The target is a DUF7674 domain-containing protein from the bacterium Hymenobacter, and the chain used here may be only one domain of it. The binder is an antibody Fv, made of a heavy-chain variable domain (VH) and a light-chain variable domain (VL). Everything said here about structure and binding was computed, and none of it was measured.

Target sequence: MIPQAVNIEFSQGHINKVFVALTSTDEELRNYFSKYIHNEYDDDLSERLYYLDIAEIARFLVDKVEMEQTIFFQDLFAQIEVILSKCDSYVDELVVFGLFESIQNNCSHRATDYYYSFDKWLHPISKQKWDGLIDRWEGEDWRDKGIDS

The site combines helical residues, among them N16, K17, F19, V20, R30, F33, S34 and I37, with loop residues such as S11 to H14, D44 and L45. It therefore offers a greasy patch, charges of both signs and exposed loop backbone. Residues are numbered sequentially along each chain, not by an antibody scheme.

Starting design, VH and VL: VH: DVQLQESGPSLVKPSQTLSLTCSVTGDSIDYDSWSWIRKFPGNRLEYMGYVLGDWTTLYNPSLKSRISITRDTSKNQYYLDLNSVTTEDTATYYCANLDNGYWGQGTLVTVSA VL: DIVLTQSPATLSVTPGNSVSLSCRASQSISNFLHWYQQKSHESPRLLIKAASTLASGIPSRFSGSGSGTDFTLSINSVETEDFGMYFCQQDYDDIYTFGGGTKLEIK

Predicted structure:
Amino acid sequence: MIPQAVNIEFSQGHINKVFVALTSTDEELRNYFSKYIHNEYDDDLSERLYYLDIAEIARFLVDKVEMEQTIFFQDLFAQIEVILSKCDSYVDELVVFGLFESIQNNCSHRATDYYYSFDKWLHPISKQKWDGLIDRWEGEDWRDKGIDS
Amino acid sequence: DVQLQESGPSLVKPSQTLSLTCSVTGDSIDYDSWSWIRKFPGNRLEYMGYVLGDWTTLYNPSLKSRISITRDTSKNQYYLDLNSVTTEDTATYYCANLDNGYWGQGTLVTVSA
Amino acid sequence: DIVLTQSPATLSVTPGNSVSLSCRASQSISNFLHWYQQKSHESPRLLIKAASTLASGIPSRFSGSGSGTDFTLSINSVETEDFGMYFCQQDYDDIYTFGGGTKLEIK
Repeated sequence: MIPQAVNIEFSQGHINKVFVALTSTDEELRNYFSKYIHNEYDDDLSERLYYLDIAEIARFLVDKVEMEQTIFFQDLFAQIEVILSKCDSYVDELVVFGLFESIQNNCSHRATDYYYSFDKWLHPISKQKWDGLIDRWEGEDWRDKGIDS
Repeated sequence: DVQLQESGPSLVKPSQTLSLTCSVTGDSIDYDSWSWIRKFPGNRLEYMGYVLGDWTTLYNPSLKSRISITRDTSKNQYYLDLNSVTTEDTATYYCANLDNGYWGQGTLVTVSA
Repeated sequence: DIVLTQSPATLSVTPGNSVSLSCRASQSISNFLHWYQQKSHESPRLLIKAASTLASGIPSRFSGSGSGTDFTLSINSVETEDFGMYFCQQDYDDIYTFGGGTKLEIK
């Protein structure tokens, strides 16, 4: 269902609000992403590749998981929940298949557990979508069965 | 109350750079998108672009080689630079925050030799 | 670019009568279409958000309808203060565009 536009803050036509909202949760992330944007696009932002850009955020976050530097994740995932509650279908897909799936794939590639370790940060909408990605691979009862990655 | 006010020259020669300032009072430009829009003779409106935060701009592709939108948060001002103007750039220029419906009163800029 | 085509270009109406203004998009833009009014020597004023939501402070004689490609602004019982230009604008994608406008004038 498409939310009403008066309630939509994060939409395809306002895509940079998504990136600003995510990266403003931590100064190191903000500086990292700003440098990435400059390096990747020089000053020509008319040809942004948003799925690649959000995957770069995912890589940064998994690096922080491995360094155990995740204090800001509480604020980050709270902001992700806000985005998901006020977005159109384009942004919803970008967050789920761009950000969440990239985090899960990066964790898997590095043999870092992600089935349960993010539960402490996931808010209700986020958790449903996060689990939904794992459901596609394991079936919907993997939590009941205690299946681990 | 929030007020936006355009300032700059009213006459610019062809091939020069058109430079305008938007002074904002009553709100901080640190947040939201801050836009430039122009209205040509004949009432045609064109969205030119915005600045958002400290790292991102968005420009109308028809202007991307000529346009720059920047900001100075210490002065609470943001700016339009439009390079290599021609008489076709004659328009009334508005600064605006479309998220909140705030508009400046507009400033007519004429490009003429 | 998403082209917005407004019709008619000029609409003459006697105060008290009702009118409808059309905006057609070159592709589906869902409900990401907004209506503005601009009177002489004034800045644009937002009338309708998201095809149908009346903006704050706008009289209830204004209403909007449509989705996808065909959008309508309706003014029930036009008042003398309503004469001026009307524009539609889309923010469906990040290349925002305006329609060419409809001039509403006294008949």

This design was the first baseline. Each trial changed the best design so far, and its swaps were kept only if the new version was predicted to bind better.

## Trial 1: VH D54I, VL N31Q and Y96G

This trio is predicted to be very harmful, and the baseline stayed as it was. VH D54, in CDR-H2, had formed a salt bridge with target R30. VL Y96, in CDR-L3, had hydrogen-bonded to the backbone of target G13 and to H14, while VL N31 only grazed A5. The model could not place the new version reliably, so its contacts are unknown. Isoleucine has no charge to offer R30 and glycine has no side chain at all, which probably contributed, though the shares can't be separated.

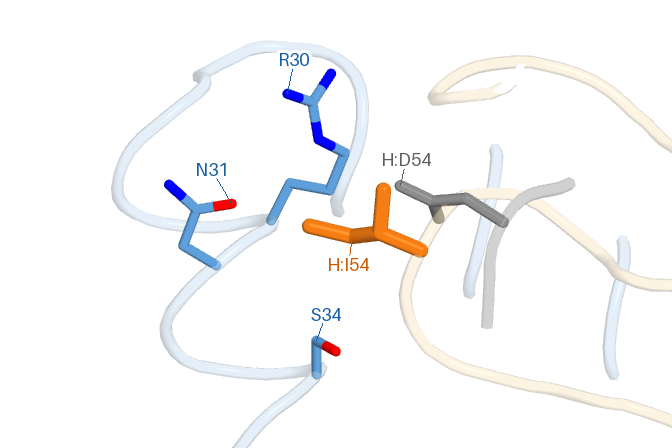
VH D54I beside target residues R30, N31 and S34, with the old side chain gray, the new one orange and the target blue. Dashes in these pictures mark polar contacts in a single prediction; some don't hold up in repeat predictions, and the text doesn't count them.

## Trial 2: VH L52Q, VL F32Y

With these two swaps the design is predicted to bind worse, so neither was kept. VH L52, in CDR-H2, had lain against target N16, K17 and V20; Q52 kept only V20. VL F32, in CDR-L1, had touched target I8 and S11; Y32 gave up I8 but gained contact with D88, including a hydrogen bond. The likelier culprit is the polar glutamine, a poorer match for V20 than leucine, but the pair was not split.

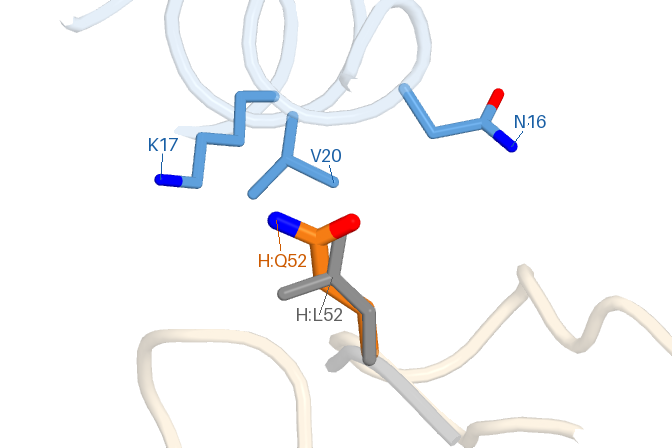
VH L52Q and target residues N16, K17 and V20.

## Trial 3: VH Y50A, T56Q and T57R

All three swaps fall in CDR-H2, and together they are predicted to be very harmful; the baseline held. VH Y50 had hydrogen-bonded to target N16, T56 had rested on the same residue, and T57 had made only slight contact with N16 and L45. No dependable placement came back for the triple change. Alanine cannot make the tyrosine's side-chain hydrogen bond, a plausible part of the loss, but the two bulkier polar side chains may matter as well.

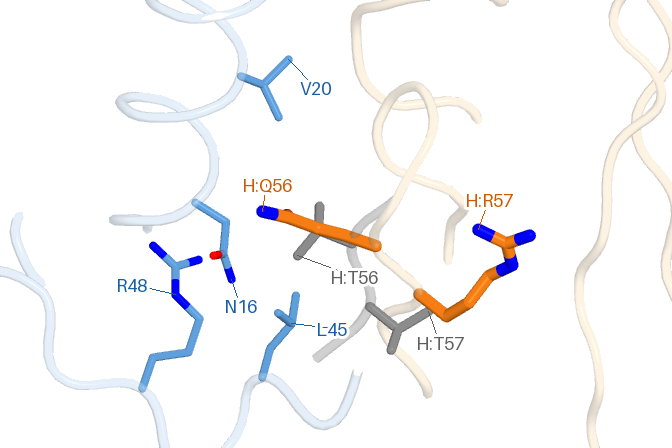
VH T56Q and T57R near target residues N16, V20, L45 and R48.

## Trial 4: VH T56V, VL Y92F

This pair is predicted to be helpful, and both swaps became part of the baseline. V56 still rested on target N16, as T56 had. VL F92, in CDR-L3, kept the backbone-to-backbone hydrogen bond with target G13 that Y92 had made. Each swap removes a hydroxyl while roughly preserving size, so perhaps neither hydroxyl was needed. The contacts themselves don't explain the gain.

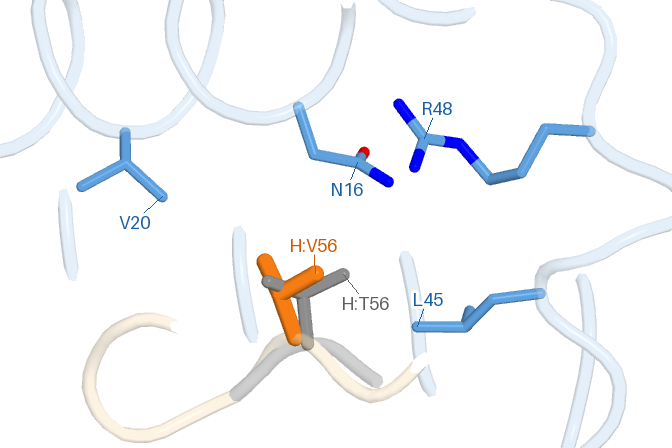
VH T56V with target residues N16, V20, L45 and R48.

## Trial 5: VH W55V, VL Y96S

The new pair is predicted to bind far worse than the baseline and was dropped. VH W55, in CDR-H2, had covered target F19, V20, F33, S34 and I37, the broadest greasy contact in the interface. VL Y96 had supplied its hydrogen bonds to G13 and H14. The changed design had no trustworthy placement. Valine is much smaller than tryptophan and could hardly cover the same patch, though the loss of Y96 may also have counted.

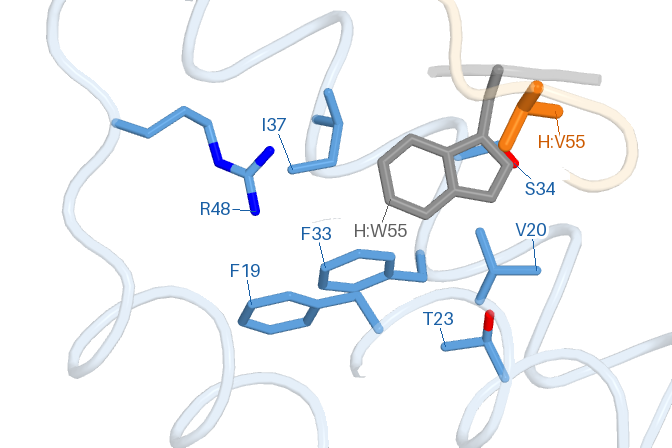
VH W55V against target residues F19, V20, T23, F33, S34, I37 and R48.

## Trial 6: VH Y50T, VL F92S

Swapping both positions is predicted to be harmful, and the baseline was unchanged. T50 made no lasting contact with the target, whereas Y50 had bonded to N16. S92 only skimmed G13, without the backbone hydrogen bond seen with F92. The binder also shifted, losing the salt bridge between VH K64 and target D44 and the VL Y96 bond to G13's backbone. Threonine is probably too short to replace tyrosine here, but the shift blurs the blame.

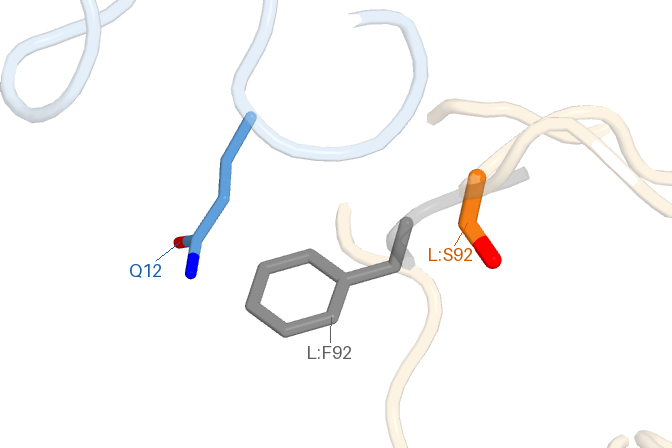
VL F92S and target residue Q12.

## Trial 7: VH V56L and D99N

These swaps are predicted to bind far worse together, so V56 and D99 remained. V56 had rested on target N16, and D99, in CDR-H3, had formed a salt bridge with K17. The model gave no placement worth interpreting. Asparagine is neutral and cannot keep that salt bridge, a likely contributor. Whether leucine at 56 also hurt is open.

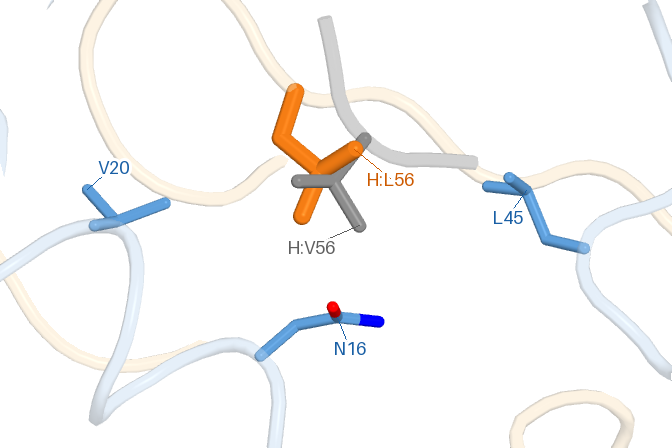
VH V56L next to target residues N16, V20 and L45.

## Trial 8: VH L52Q and T57I

This combination is predicted to be very harmful, and the baseline carried on. L52 had again been touching target N16, K17 and V20, while T57 had only slight contact with L45. No reliable placement followed. As in trial 2, polar glutamine probably suits V20 poorly, but isoleucine at 57 cannot be cleared.

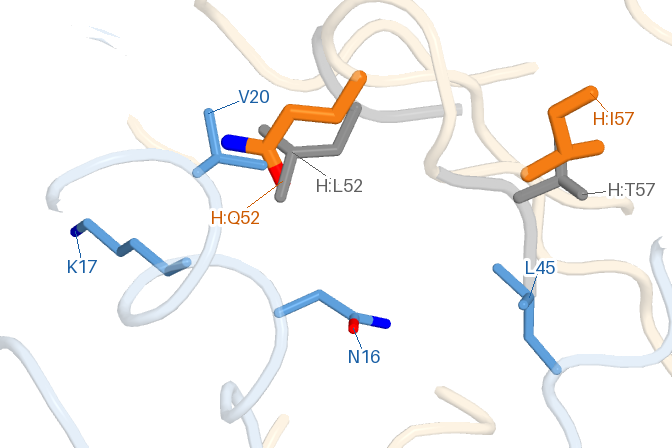
VH L52Q and T57I with target residues N16, K17, V20 and L45.

## Trial 9: VH L52D, VL Y96Q

Together the swaps are predicted to bind far worse, and neither was retained. They replaced the leucine resting on target N16, K17 and V20 and the tyrosine bonded to G13 and H14. The resulting placement could not be trusted. Aspartate is charged and makes a poor partner for V20, a reasonable explanation in part, with the Y96 change confounding it.

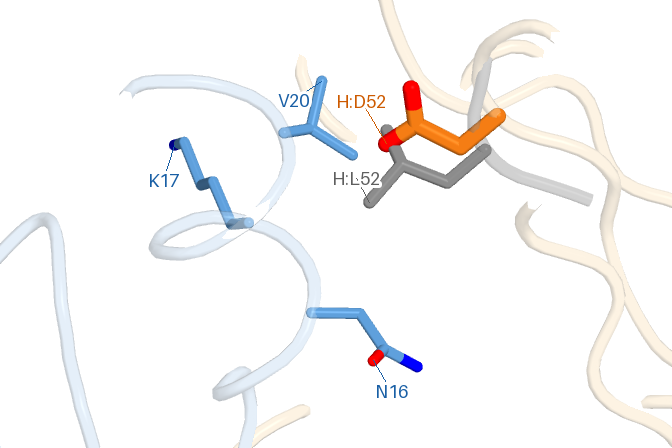
VH L52D near target residues N16, K17 and V20.

## Trial 10: VH V56M, VL F32Y

This pair is predicted to be helpful, and both swaps entered the baseline. M56 touched target V20 as well as N16. Y32 traded I8 for Q12 and D88, with a hydrogen bond to D88. The binder shifted slightly: VH W55 moved off F19 and onto R30. Methionine's longer greasy side chain and tyrosine's added hydroxyl both fit the new contacts, but their separate effects are unknown.

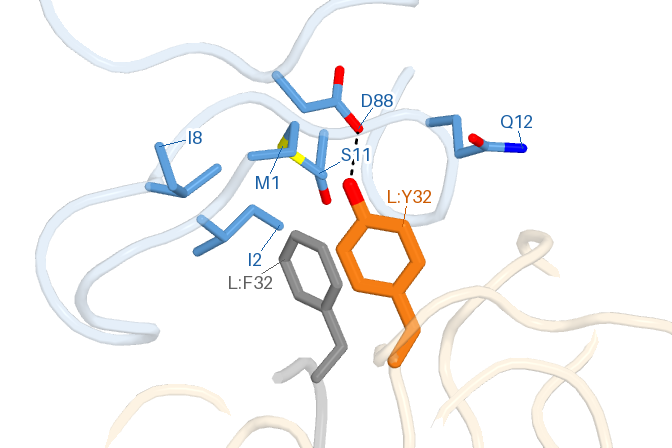
VL F32Y among target residues M1, I2, I8, S11, Q12 and D88.

## Trial 11: VH Y50H, VL D94G

The double change is predicted to be very harmful, leaving the baseline alone. H50 found no stable partner where Y50 had bonded to target N16. VL D94, in CDR-L3, had hydrogen-bonded to target Y50; G94 merely brushed that residue and N16. Both VL Y96 hydrogen bonds vanished too. Glycine has no side chain with which to replace aspartate's bond, but histidine may share the blame.

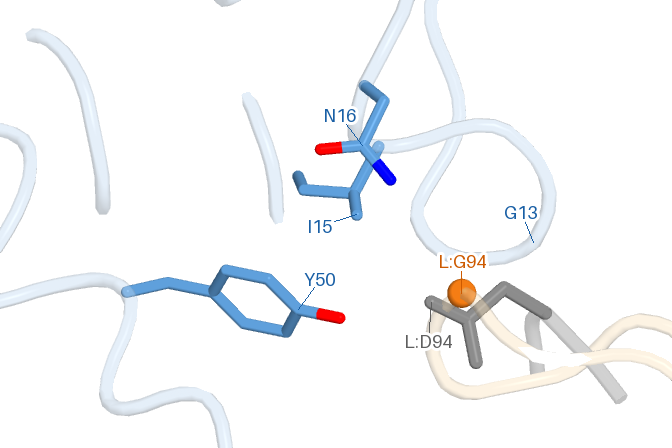
VL D94G by target residues G13, I15, N16 and Y50.

## Trial 12: VH L52F, VL Y32R

This version is predicted to bind far worse and was set aside. F52 still touched target N16, K17 and V20, so its own contacts give no reason for the loss. R32 lost the hydrogen bond to D88 and made only faint contacts nearby. The binder shifted, and the salt bridge from VH D54 to target R30 disappeared. Arginine's different size and shape may have disturbed the site, but phenylalanine is not exonerated.

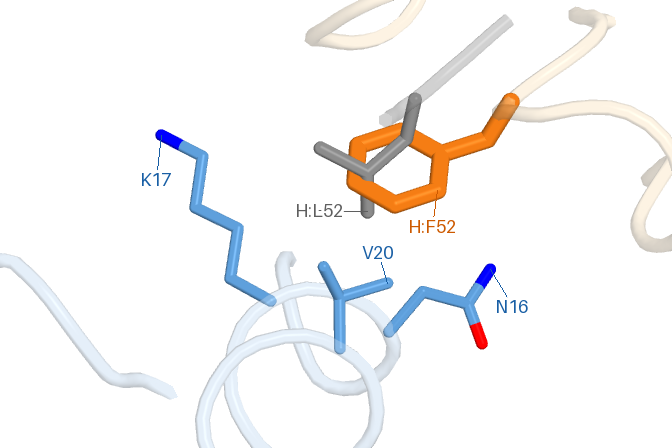
VH L52F over target residues N16, K17 and V20.

## Trial 13: VH M56V, L58I and G101D

These three swaps are predicted to be helpful, and all joined the baseline. V56 kept N16 but gave up V20. I58, in CDR-H2, rested on target L45, where L58 had only grazed N16. D101, in CDR-H3, touched nothing on the target, as G101 had not. W55 regained F19 and added L45, while VL D94 switched its hydrogen bond from target Y50 to N16. Greasy contact around L45 may account for some of the gain.

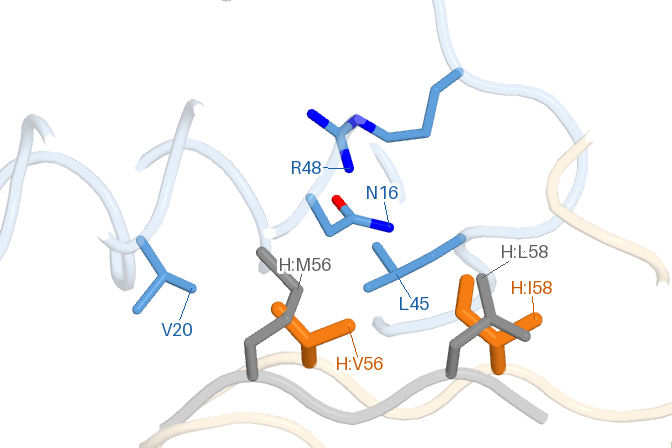
VH M56V and L58I alongside target residues N16, V20, L45 and R48.

## Trial 14: VH S33L and I58N

The pair is predicted to be harmful, so the trial 13 design stayed the baseline. L33, in CDR-H1, gained contact with target H14 and K17, where S33 had just brushed K17. N58 lost I58's hold on L45, and W55 let go of L45 as well. Polar asparagine is a weaker match for that leucine, which may outweigh what L33 gained.

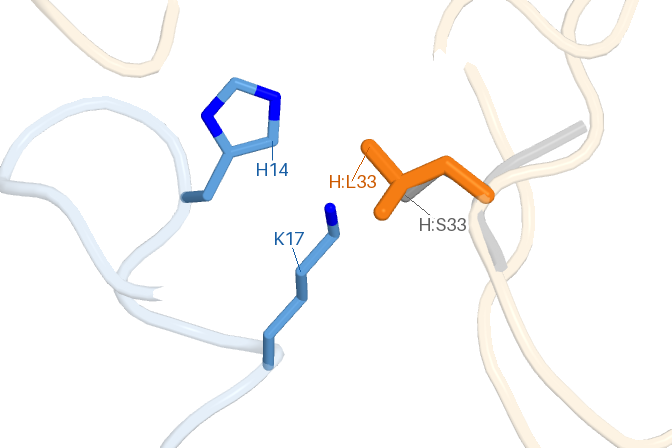
VH S33L close to target residues H14 and K17.

## What this target wants

The best design overall came from trial 13. It differs from the start by VH T56V, L58I and G101D and VL F32Y and Y92F, and it is predicted to bind far better.

Final design, VH and VL: VH: DVQLQESGPSLVKPSQTLSLTCSVTGDSIDYDSWSWIRKFPGNRLEYMGYVLGDWVTIYNPSLKSRISITRDTSKNQYYLDLNSVTTEDTATYYCANLDNDYWGQGTLVTVSA VL: DIVLTQSPATLSVTPGNSVSLSCRASQSISNYLHWYQQKSHESPRLLIKAASTLASGIPSRFSGSGSGTDFTLSINSVETEDFGMYFCQQDFDDIYTFGGGTKLEIK

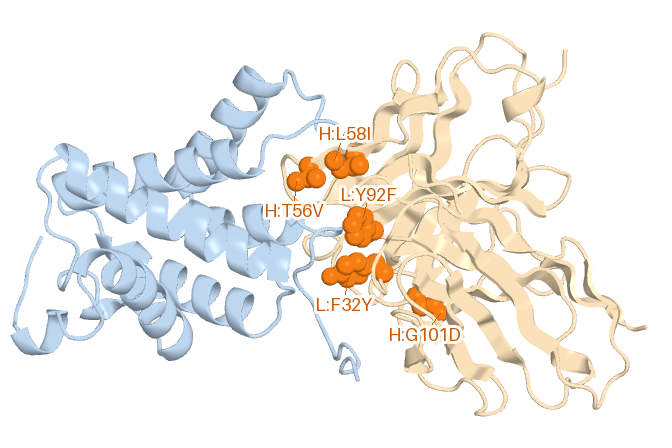
The whole final complex, with the target pale blue, the binder pale orange and the side chains that differ from the start shown as orange spheres.

The predictions favor a CDR-H2 that is greasy at its center and charged or hydrogen-bonding around it. At VH 55, a large aromatic covers the patch from F19 to I37; valine, the only alternative tried, came with a severe loss. At VH 52, leucine suits N16, K17 and V20. Glutamine and aspartate are best avoided, and phenylalanine did poorly in company despite keeping the contacts. VH 50 favors tyrosine, since alanine, threonine and histidine all appeared in losing combinations. Valine looks suitable at VH 56, and isoleucine at 58 meets L45.

Charge matters at the edges. The predictions favor keeping acids at VH 54 and 99, facing target R30 and K17, and the lysine at VH 64, facing D44, although K64 was never swapped.

On the light chain, tyrosine at 96 is the safest choice for G13 and H14, since glycine, serine and glutamine all came with large losses. Aspartate at 94 supplies a hydrogen bond, phenylalanine at 92 accompanies the backbone link to G13, and tyrosine at 32 can reach D88. Because every trial combined swaps, these are leanings for each position, not isolated effects.